Replacements in a minibinder against the flagellar export chaperone FliS

Target, FliS from Methylophilaceae: MFGTQTLGVQAYARIGLETGVAASNPHQLIVMLYDGALTACRSALVRLQSQDLGQKSADLSKAIIIIENGLRQSLDKEAGGSLADSLDSLYGYMVDKLFRANLDNDRAAIEEVIALLADIRGAWLAIATPAMPASGLAAYAAPSTANAPFRA

Starting binder, 92 residues: SHAELVARYASALRTLAADYDEKMRERGLDGARRRFLSVADRQIDALPYLPTNTEFLKRLVGFVQIDDVLDQVDDDDEAVARINATLDWLEQ

The predicted pose of the binder on its target:
Amino acid sequence: MFGTQTLGVQAYARIGLETGVAASNPHQLIVMLYDGALTACRSALVRLQSQDLGQKSADLSKAIIIIENGLRQSLDKEAGGSLADSLDSLYGYMVDKLFRANLDNDRAAIEEVIALLADIRGAWLAIATPAMPASGLAAYAAPSTANAPFRA
Amino acid sequence: SHAELVARYASALRTLAADYDEKMRERGLDGARRRFLSVADRQIDALPYLPTNTEFLKRLVGFVQIDDVLDQVDDDDEAVARINATLDWLEQ
């Protein structure tokens, strides 16, 4: 029977194989960035709880980089409709929230960003691998925070 | 502009690389550490010449995956193997 470490390595090997092929599409890369940001935020919560503040800050810095440089920068502002504008504003909100949470050790702020990232990730999965036409409509109707004006 | 995008990605990747350098040093992964720093420098130096946004995303994904290995894989030999595989992928 294989140990837990062996199973964990096999799971990463599958992900690495998908990203290691030249045929990786942009949607898959975006979903992987959401997963990375979520993992970093969740790790930051654990490290905040255990008072590992140095590693907590590194985790939040990683999440900020993924959201700003990966997710936000990948938006097509020139071709994007109101959805691209809404996501841009929401990503900016998340980055500001995490930056402040890092300074203030604010657990609730990190949890809010996790919830937002998880909701948006779900919408991106529906777009990248549509199962039914209703999935496309659900992705269009993105979570209420994605439609809310929150830029000053 | 292209130059601003390159500068922002370079800054982001260098920030991540500095964190990973420290983690690998503390864990005693000297061979993987030296290779990582060399590959990271080449990937960052290549940024101005990359043709599409997808190539920038590939670099960010690869760096993120290395950190995930360092955080989640306790066996040093397996961690090094996964890091080297990701570095091979980045240099394709």
């Amino acid at each position: 029977m294989f140990g837990t470490q062996t199973l964990g390595v096999q799971a990463y090997a599958r992900i690495g194989l998908e990203t290691g092929v030249a045929a990786s599409n942009p949607h898959q890369l975006i979903v992987m960035l959401y997963d990375g940001a979520l993992t970093a935020c969740r790790s930051a919560l654990v490290r905040l709880q255990s008072q590992d503040l140095g590693q907590k800050s590194a985790d939040l810095s990683k999440a900020i980089i993924i959201i700003e440089n990966g997710l936000r920068q990948s938006l097509d502002k020139e071709a994007g409709g109101s959805l691209a504008d809404s996501l841009d504003s929401l990503y900016g909100y998340m980055v500001d929230k995490l930056f402040r949470a890092n300074l203030d050790n604010d657990r609730a702020a990190i949890e809010e960003v996790i919830a937002l990232l998880a909701d948006i990730r779900g919408a991106w999965l529906a777009i990248a691998t549509p199962a039914m036409p209703a999935s496309g409509l659900a992705a269009y109707a993105a979570p209420s925070t994605a439609n809310a004006p929150f830029r000053a | 502009s292209h130059a601003e995008l390159v500068a922002r990605y370079a800054s982001a990747l260098r920030t991540l690389a500095a964190d990973y350098d420290e983690k690998m040093r503390e864990r005693g992964l000297d061979g993987a550490r030296r290779r990582f720093l060399s590959v990271a420098d080449r990937q960052i130096d290549a940024l101005p010449y990359l043709p599409t946004n997808t190539e920038f995303l590939k670099r960010l994904v690869g760096f993120v995956q290395i950190d995930d290995v360092l955080d989640q894989v306790d066996d040093d030999d397996e961690a090094v193997a996964r890091i080297n595989a990701t570095l091979d992928w980045l240099e394709q």

The site was a largely helical face of FliS. In the starting model, binder helix 3 laid L57, L60, V61 and V64 across a hydrophobic patch formed by target L29, M32, L33 and I66. Further along that helix, binder D67 and D68 made salt bridges with target K62, and binder D71 made one with target R47. Binder helix 1 ran beside target I65, N69 and Q73, while W89 of helix 4 rested near target T19 and G20.

All structures and binding outcomes here were computed, and none comes from an assay. Each candidate carried one replacement in the binder and was compared with the current lead, initially the starting design.

1. L60F, in helix 3, brought a large predicted loss. The leucine had rested against target L33 within the hydrophobic patch, and with phenylalanine the complex could not be modelled reliably. Both side chains are nonpolar, so the likely difficulty was shape: a broad, rigid ring may not fit a space suited to leucine.

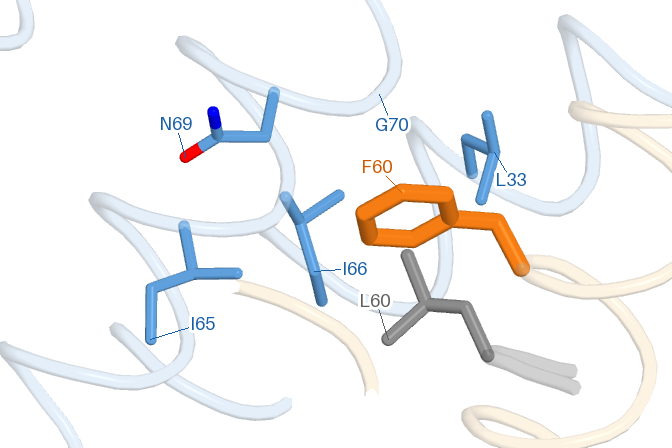
L60F near target L33, I65, I66, N69 and G70, with the old side chain gray, the new one orange and target residues blue. Each close-up shows one of several predicted models, with close polar atoms joined by dashes; only those that persist from model to model count as bonds in the text.

2. With A12I, in helix 1, predicted affinity fell. Isoleucine met target I65 and N69, as alanine had, but the binder moved, and its T15 and L16 lost touch with target I65. The bulkier side chain probably held the helix away from the target. A new contact between binder W89 and target L29 was not enough to compensate.

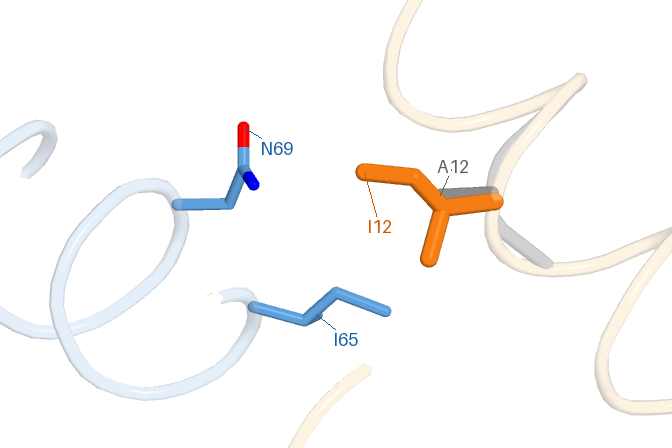
A12I beside target I65 and N69, with the old binder superimposed on the new pose.

3. T54S left predicted affinity about level. The threonine, in helix 3, had only grazed target P26 and L29, whereas serine settled against P26. The binder moved, and its Q65 and W89 lost hydrogen bonds to target T19 and G20 respectively. Threonine's extra methyl group seemed dispensable, but with no advantage the replacement was not kept.

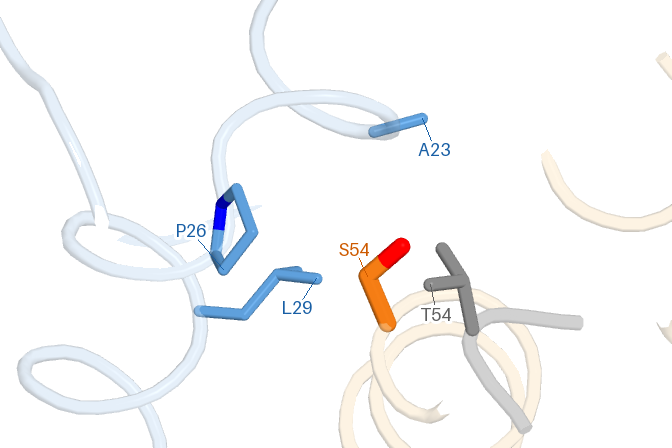
T54S with target A23, P26 and L29.

4. F56Y, also in helix 3, gave a predicted gain and became the current lead. Neither aromatic residue touched the target consistently. The binder repositioned, however, bringing its L57 against target I30 and its W89 against target L29, while hydrogen bonds to target T19 and G20 disappeared. The added hydroxyl may have acted indirectly, by favoring a better fit on the hydrophobic patch.

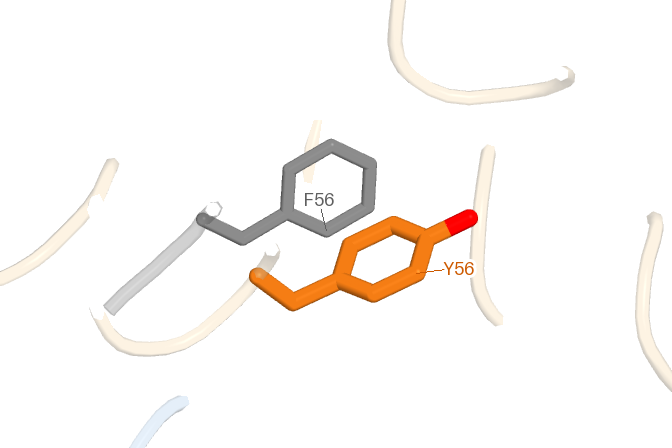
F56Y, with no target residue close enough to be drawn.

5. Predicted affinity rose with Y9R, which joined F56Y in the current lead. The tyrosine in helix 1 had lain against target N69, while arginine only brushed target Q73. Binder Y56 now made a hydrogen bond to the backbone of target N69, although binder L57 lost target I30. Exchanging a ring for a flexible side chain may have made room for Y56 to reach this polar edge of the site.

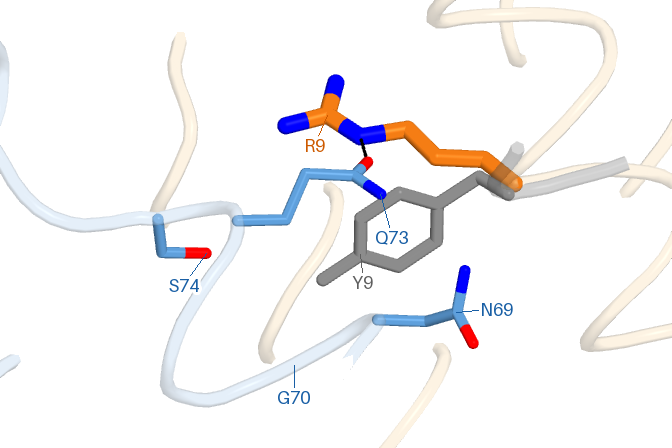
Y9R with target N69, G70, Q73 and S74.

6. P51V, in the loop before helix 3, made no appreciable difference to predicted affinity and was set aside. Proline had skimmed target A148, and valine found no lasting partner. Binder W89 also lost contact with target A22. Neither these contacts nor proline's backbone constraint appeared essential.

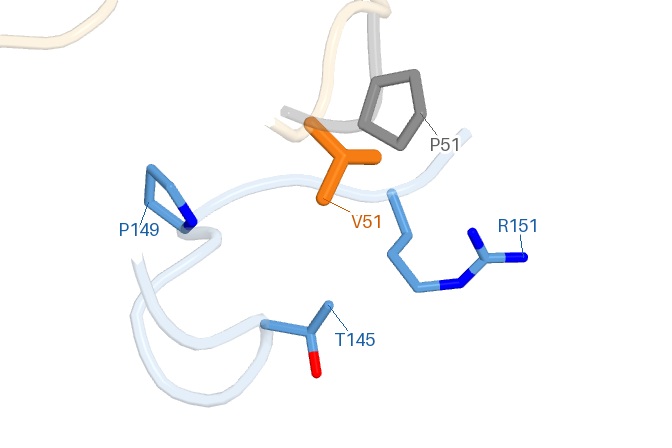
P51V near target T145, P149 and R151.

7. A predicted loss followed Q72K, in helix 3. Both side chains made only marginal contact with target T39, and binder W89 traded target A22 for G20. These changes explained little. One possibility is that lysine's positive charge was unwelcome beside the binder aspartates that engaged target K62 and R47.

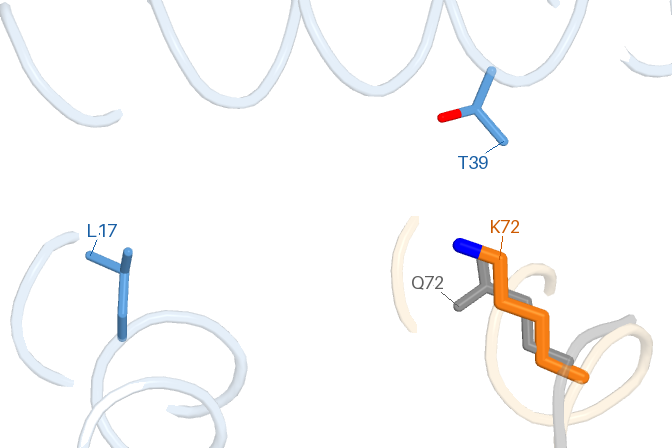
Q72K with target L17 and T39.

8. D67E sent predicted affinity sharply down. Glutamate preserved aspartate's salt bridge to target K62, but it also came close to the negatively charged target D59, and binder D71 lost its bridge to target R47. One extra methylene apparently put the charge where it met repulsion and disturbed a neighboring pair. A replacement that conserves charge can still spoil the geometry of a charged cluster.

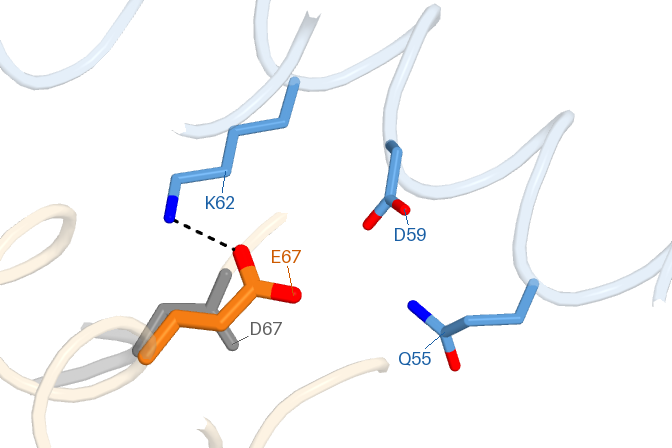
D67E with target Q55, D59 and K62.

9. For D68N, one residue along, the result was a predicted loss. Aspartate had formed a salt bridge with target K62, whereas the neutral asparagine made only glancing contact with target K62 and T39. Binder Y56 also lost its hydrogen bond to target N69. Since the two side chains are nearly the same size, the missing charge was the likeliest cause.

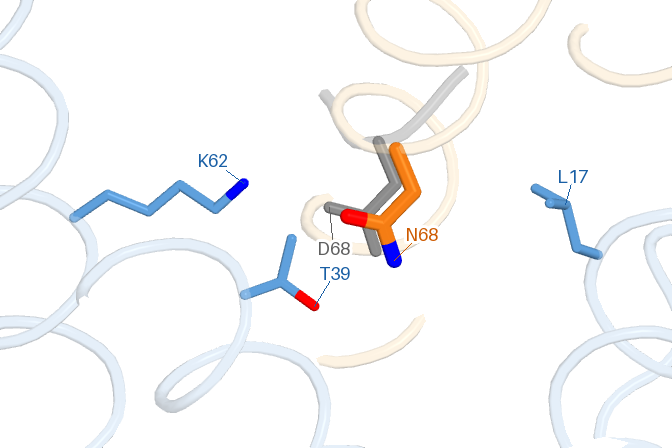
D68N with target L17, T39 and K62.

10. Predicted affinity fell with Q65M, in helix 3. Glutamine had lightly touched target M32, and methionine instead lay against target Y12. The binder moved, separating its T52 from target P143 and its W89 from target A22. The new nonpolar contact may have come at the expense of the fit elsewhere.

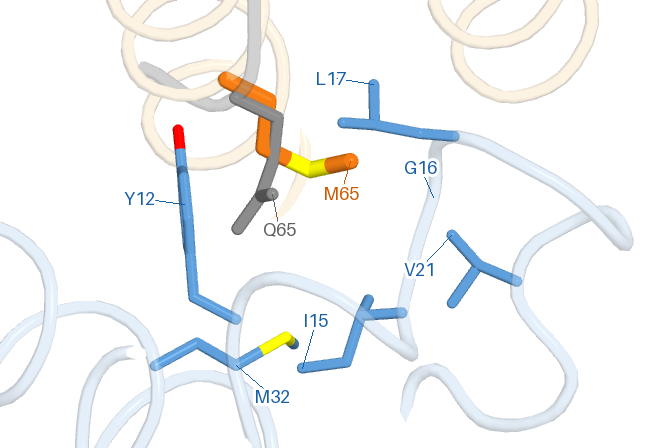
Q65M with target Y12, I15, G16, L17, V21 and M32.

11. L50D, in the loop before helix 3, produced a large predicted loss. Leucine had no persistent target partner, yet with aspartate no dependable binding arrangement emerged. The leucine may have supported the binder's own fold, a role that a short, charged side chain would fill poorly.

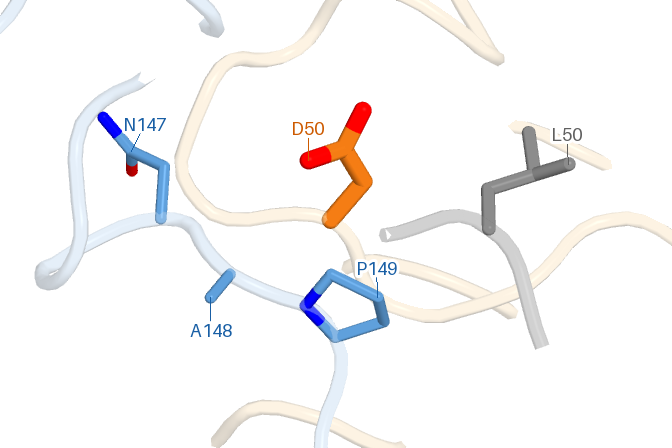
L50D near target N147, A148 and P149, with the variant superimposed on the earlier design's pose.

12. L50F lowered predicted affinity steeply. Like leucine, phenylalanine stayed out of regular contact with the target, but the binder shifted, and its T52 and W89 lost target P143 and A22 respectively. Hydrophobic character alone was therefore insufficient, suggesting that leucine's shape mattered too.

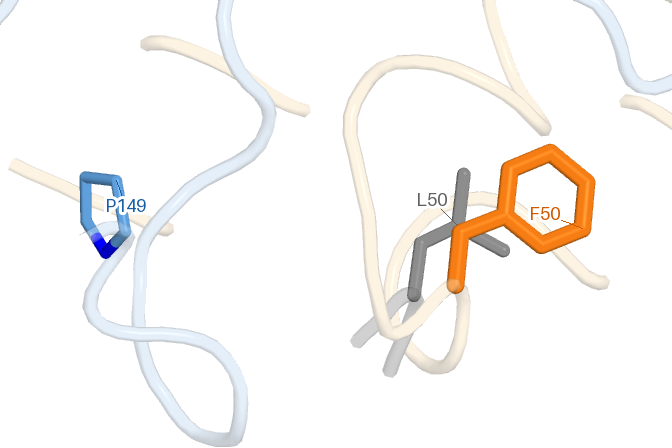
L50F near target P149.

13. L50W gave a predicted loss, though a smaller one than L50F. Tryptophan also lacked a lasting target partner. As the binder moved, its L57 reached target I15, but its N53 lost the hydrogen bond and close contact with target S74, and its T52 left target P143. The larger ring costing less argued against a simple size rule. All the variants at position 50 were consistent with leucine helping to set the loop's shape.

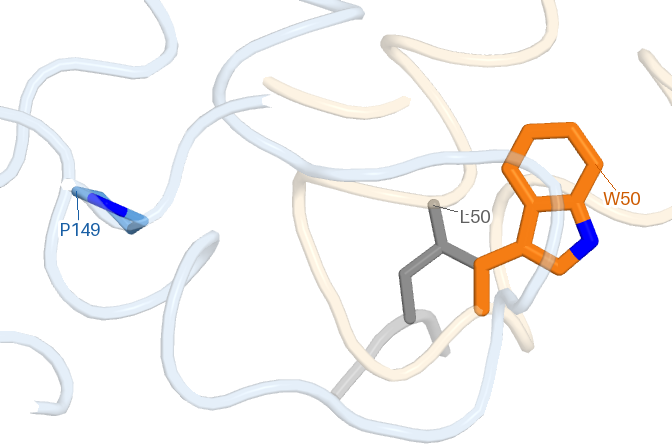
L50W near target P149.

14. With T52F, in the same loop, predicted affinity dropped a long way. Threonine had touched target P143, while phenylalanine engaged nothing consistently. In the altered arrangement, binder N53 lost its hold on target S74, and binder W89 left target A22. A large ring in place of a small polar residue probably disturbed the entry into helix 3.

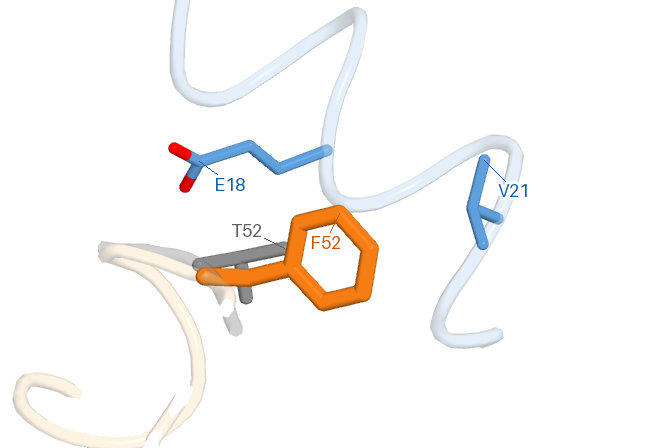
T52F near target E18 and V21, with the old binder superimposed on the new pose.

15. A17R, in helix 1, yielded a predicted gain and entered the current lead alongside F56Y and Y9R. Neither alanine nor arginine made a lasting target contact. The binder repositioned so that its L57 regained target I30 and its N53 switched its hydrogen bond from the backbone of target S74 to the side chain. The contacts of binder T52 with target P143 and binder Y56 with target N69 were lost. The benefit appeared indirect, and the contacts did not reveal how arginine caused it.

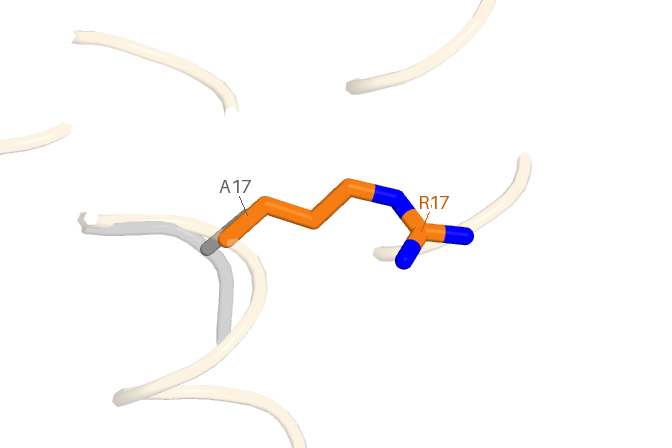
A17R, with no target residue close enough to be drawn.

16. D41E, in helix 2, reduced predicted affinity. Neither acidic residue engaged the target directly. Binder R9 and Y56 gained hydrogen bonds to target Q73 and N69 respectively, but binder N53 lost its bond to target S74, and binder L57 exchanged target I30 for S74. The longer side chain may have altered the binder's internal packing, and the new polar contacts did not offset the cost.

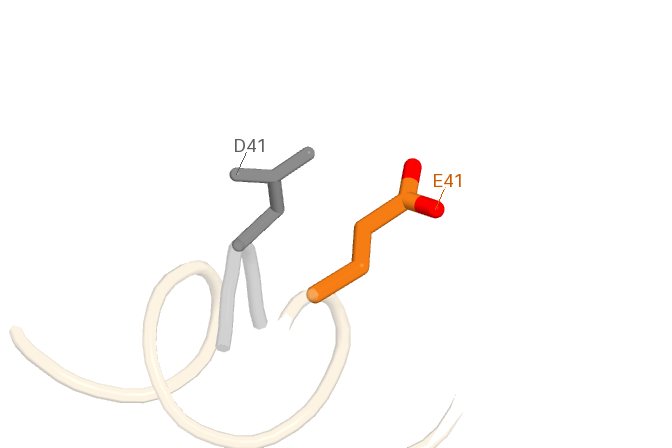
D41E, with no target residue close enough to be drawn.

17. A12F resulted in a predicted loss. Alanine in the current lead touched target N69, and phenylalanine reached target I65 as well. Yet the binder moved, and its T15 and L16 came off target I65, just as with A12I. Binder R9 and Y56 again gained hydrogen bonds to target Q73 and N69, without rescuing the candidate. Both larger residues pointed to the same inference: a small side chain here let the rest of helix 1 lie close.

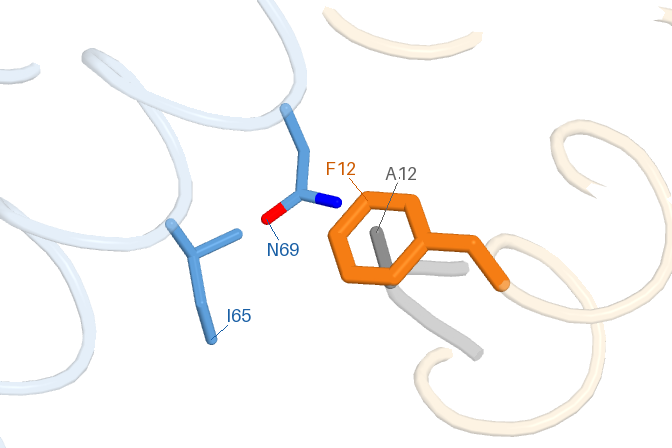
A12F beside target I65 and N69.

18. Predicted affinity went down with N84D, in helix 4. Neither residue had a stable target contact, and the only interface change was binder R8 coming against target Q73. The contacts did not account for this outcome.

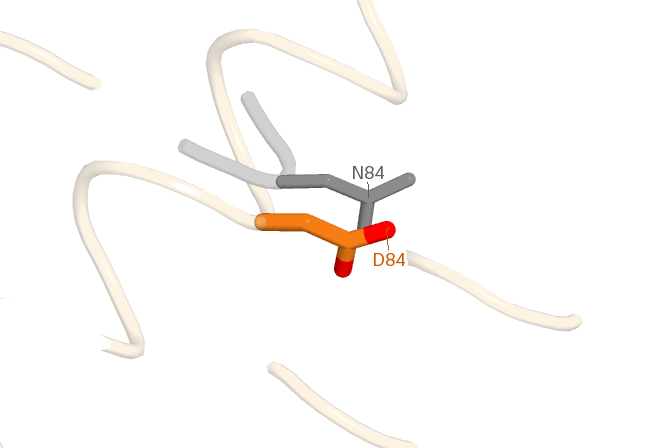
N84D, with no target residue close enough to be drawn.

The best design overall was candidate 15, carrying Y9R, A17R and F56Y. It showed a large predicted gain over the start, and its interface was modelled with confidence. Of the replaced residues, only R9 lay against the target in the final model, at target Q73.

Final binder: SHAELVARRASALRTLRADYDEKMRERGLDGARRRFLSVADRQIDALPYLPTNTEYLKRLVGFVQIDDVLDQVDDDDEAVARINATLDWLEQ

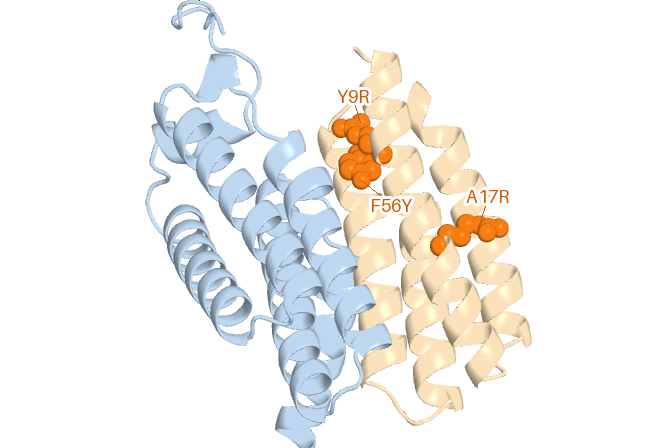
The whole final complex, with the target pale blue, the binder pale orange and the side chains that differ from the start as orange spheres.

Against this face of FliS, the predictions favored an aliphatic center on helix 3: binder L57, L60, V61 and V64 covering target L29, I30, M32, L33 and I66. Of these, only L60 was varied, and it did not tolerate phenylalanine. Beside that center, they favored acidic residues facing target K62 and R47, with a short aspartate at binder position 67 to stay clear of target D59 and a retained negative charge at 68. On helix 1, they favored a small residue at 12, leaving binder T15 and L16 against target I65, and arginine over tyrosine at 9. Binder N53 at target S74 and binder W89 at target V21 and A23 completed the edges.

Away from direct contact, the predictions preferred binder Y56, R17, L50, D41 and N84 to the alternatives tried, while serine at 54 and valine at 51 were neutral. They argued against bulk at binder positions 12, 52 and 60, methionine at 65, lysine at 72, and new contacts gained by displacing the helices from their fit on the target.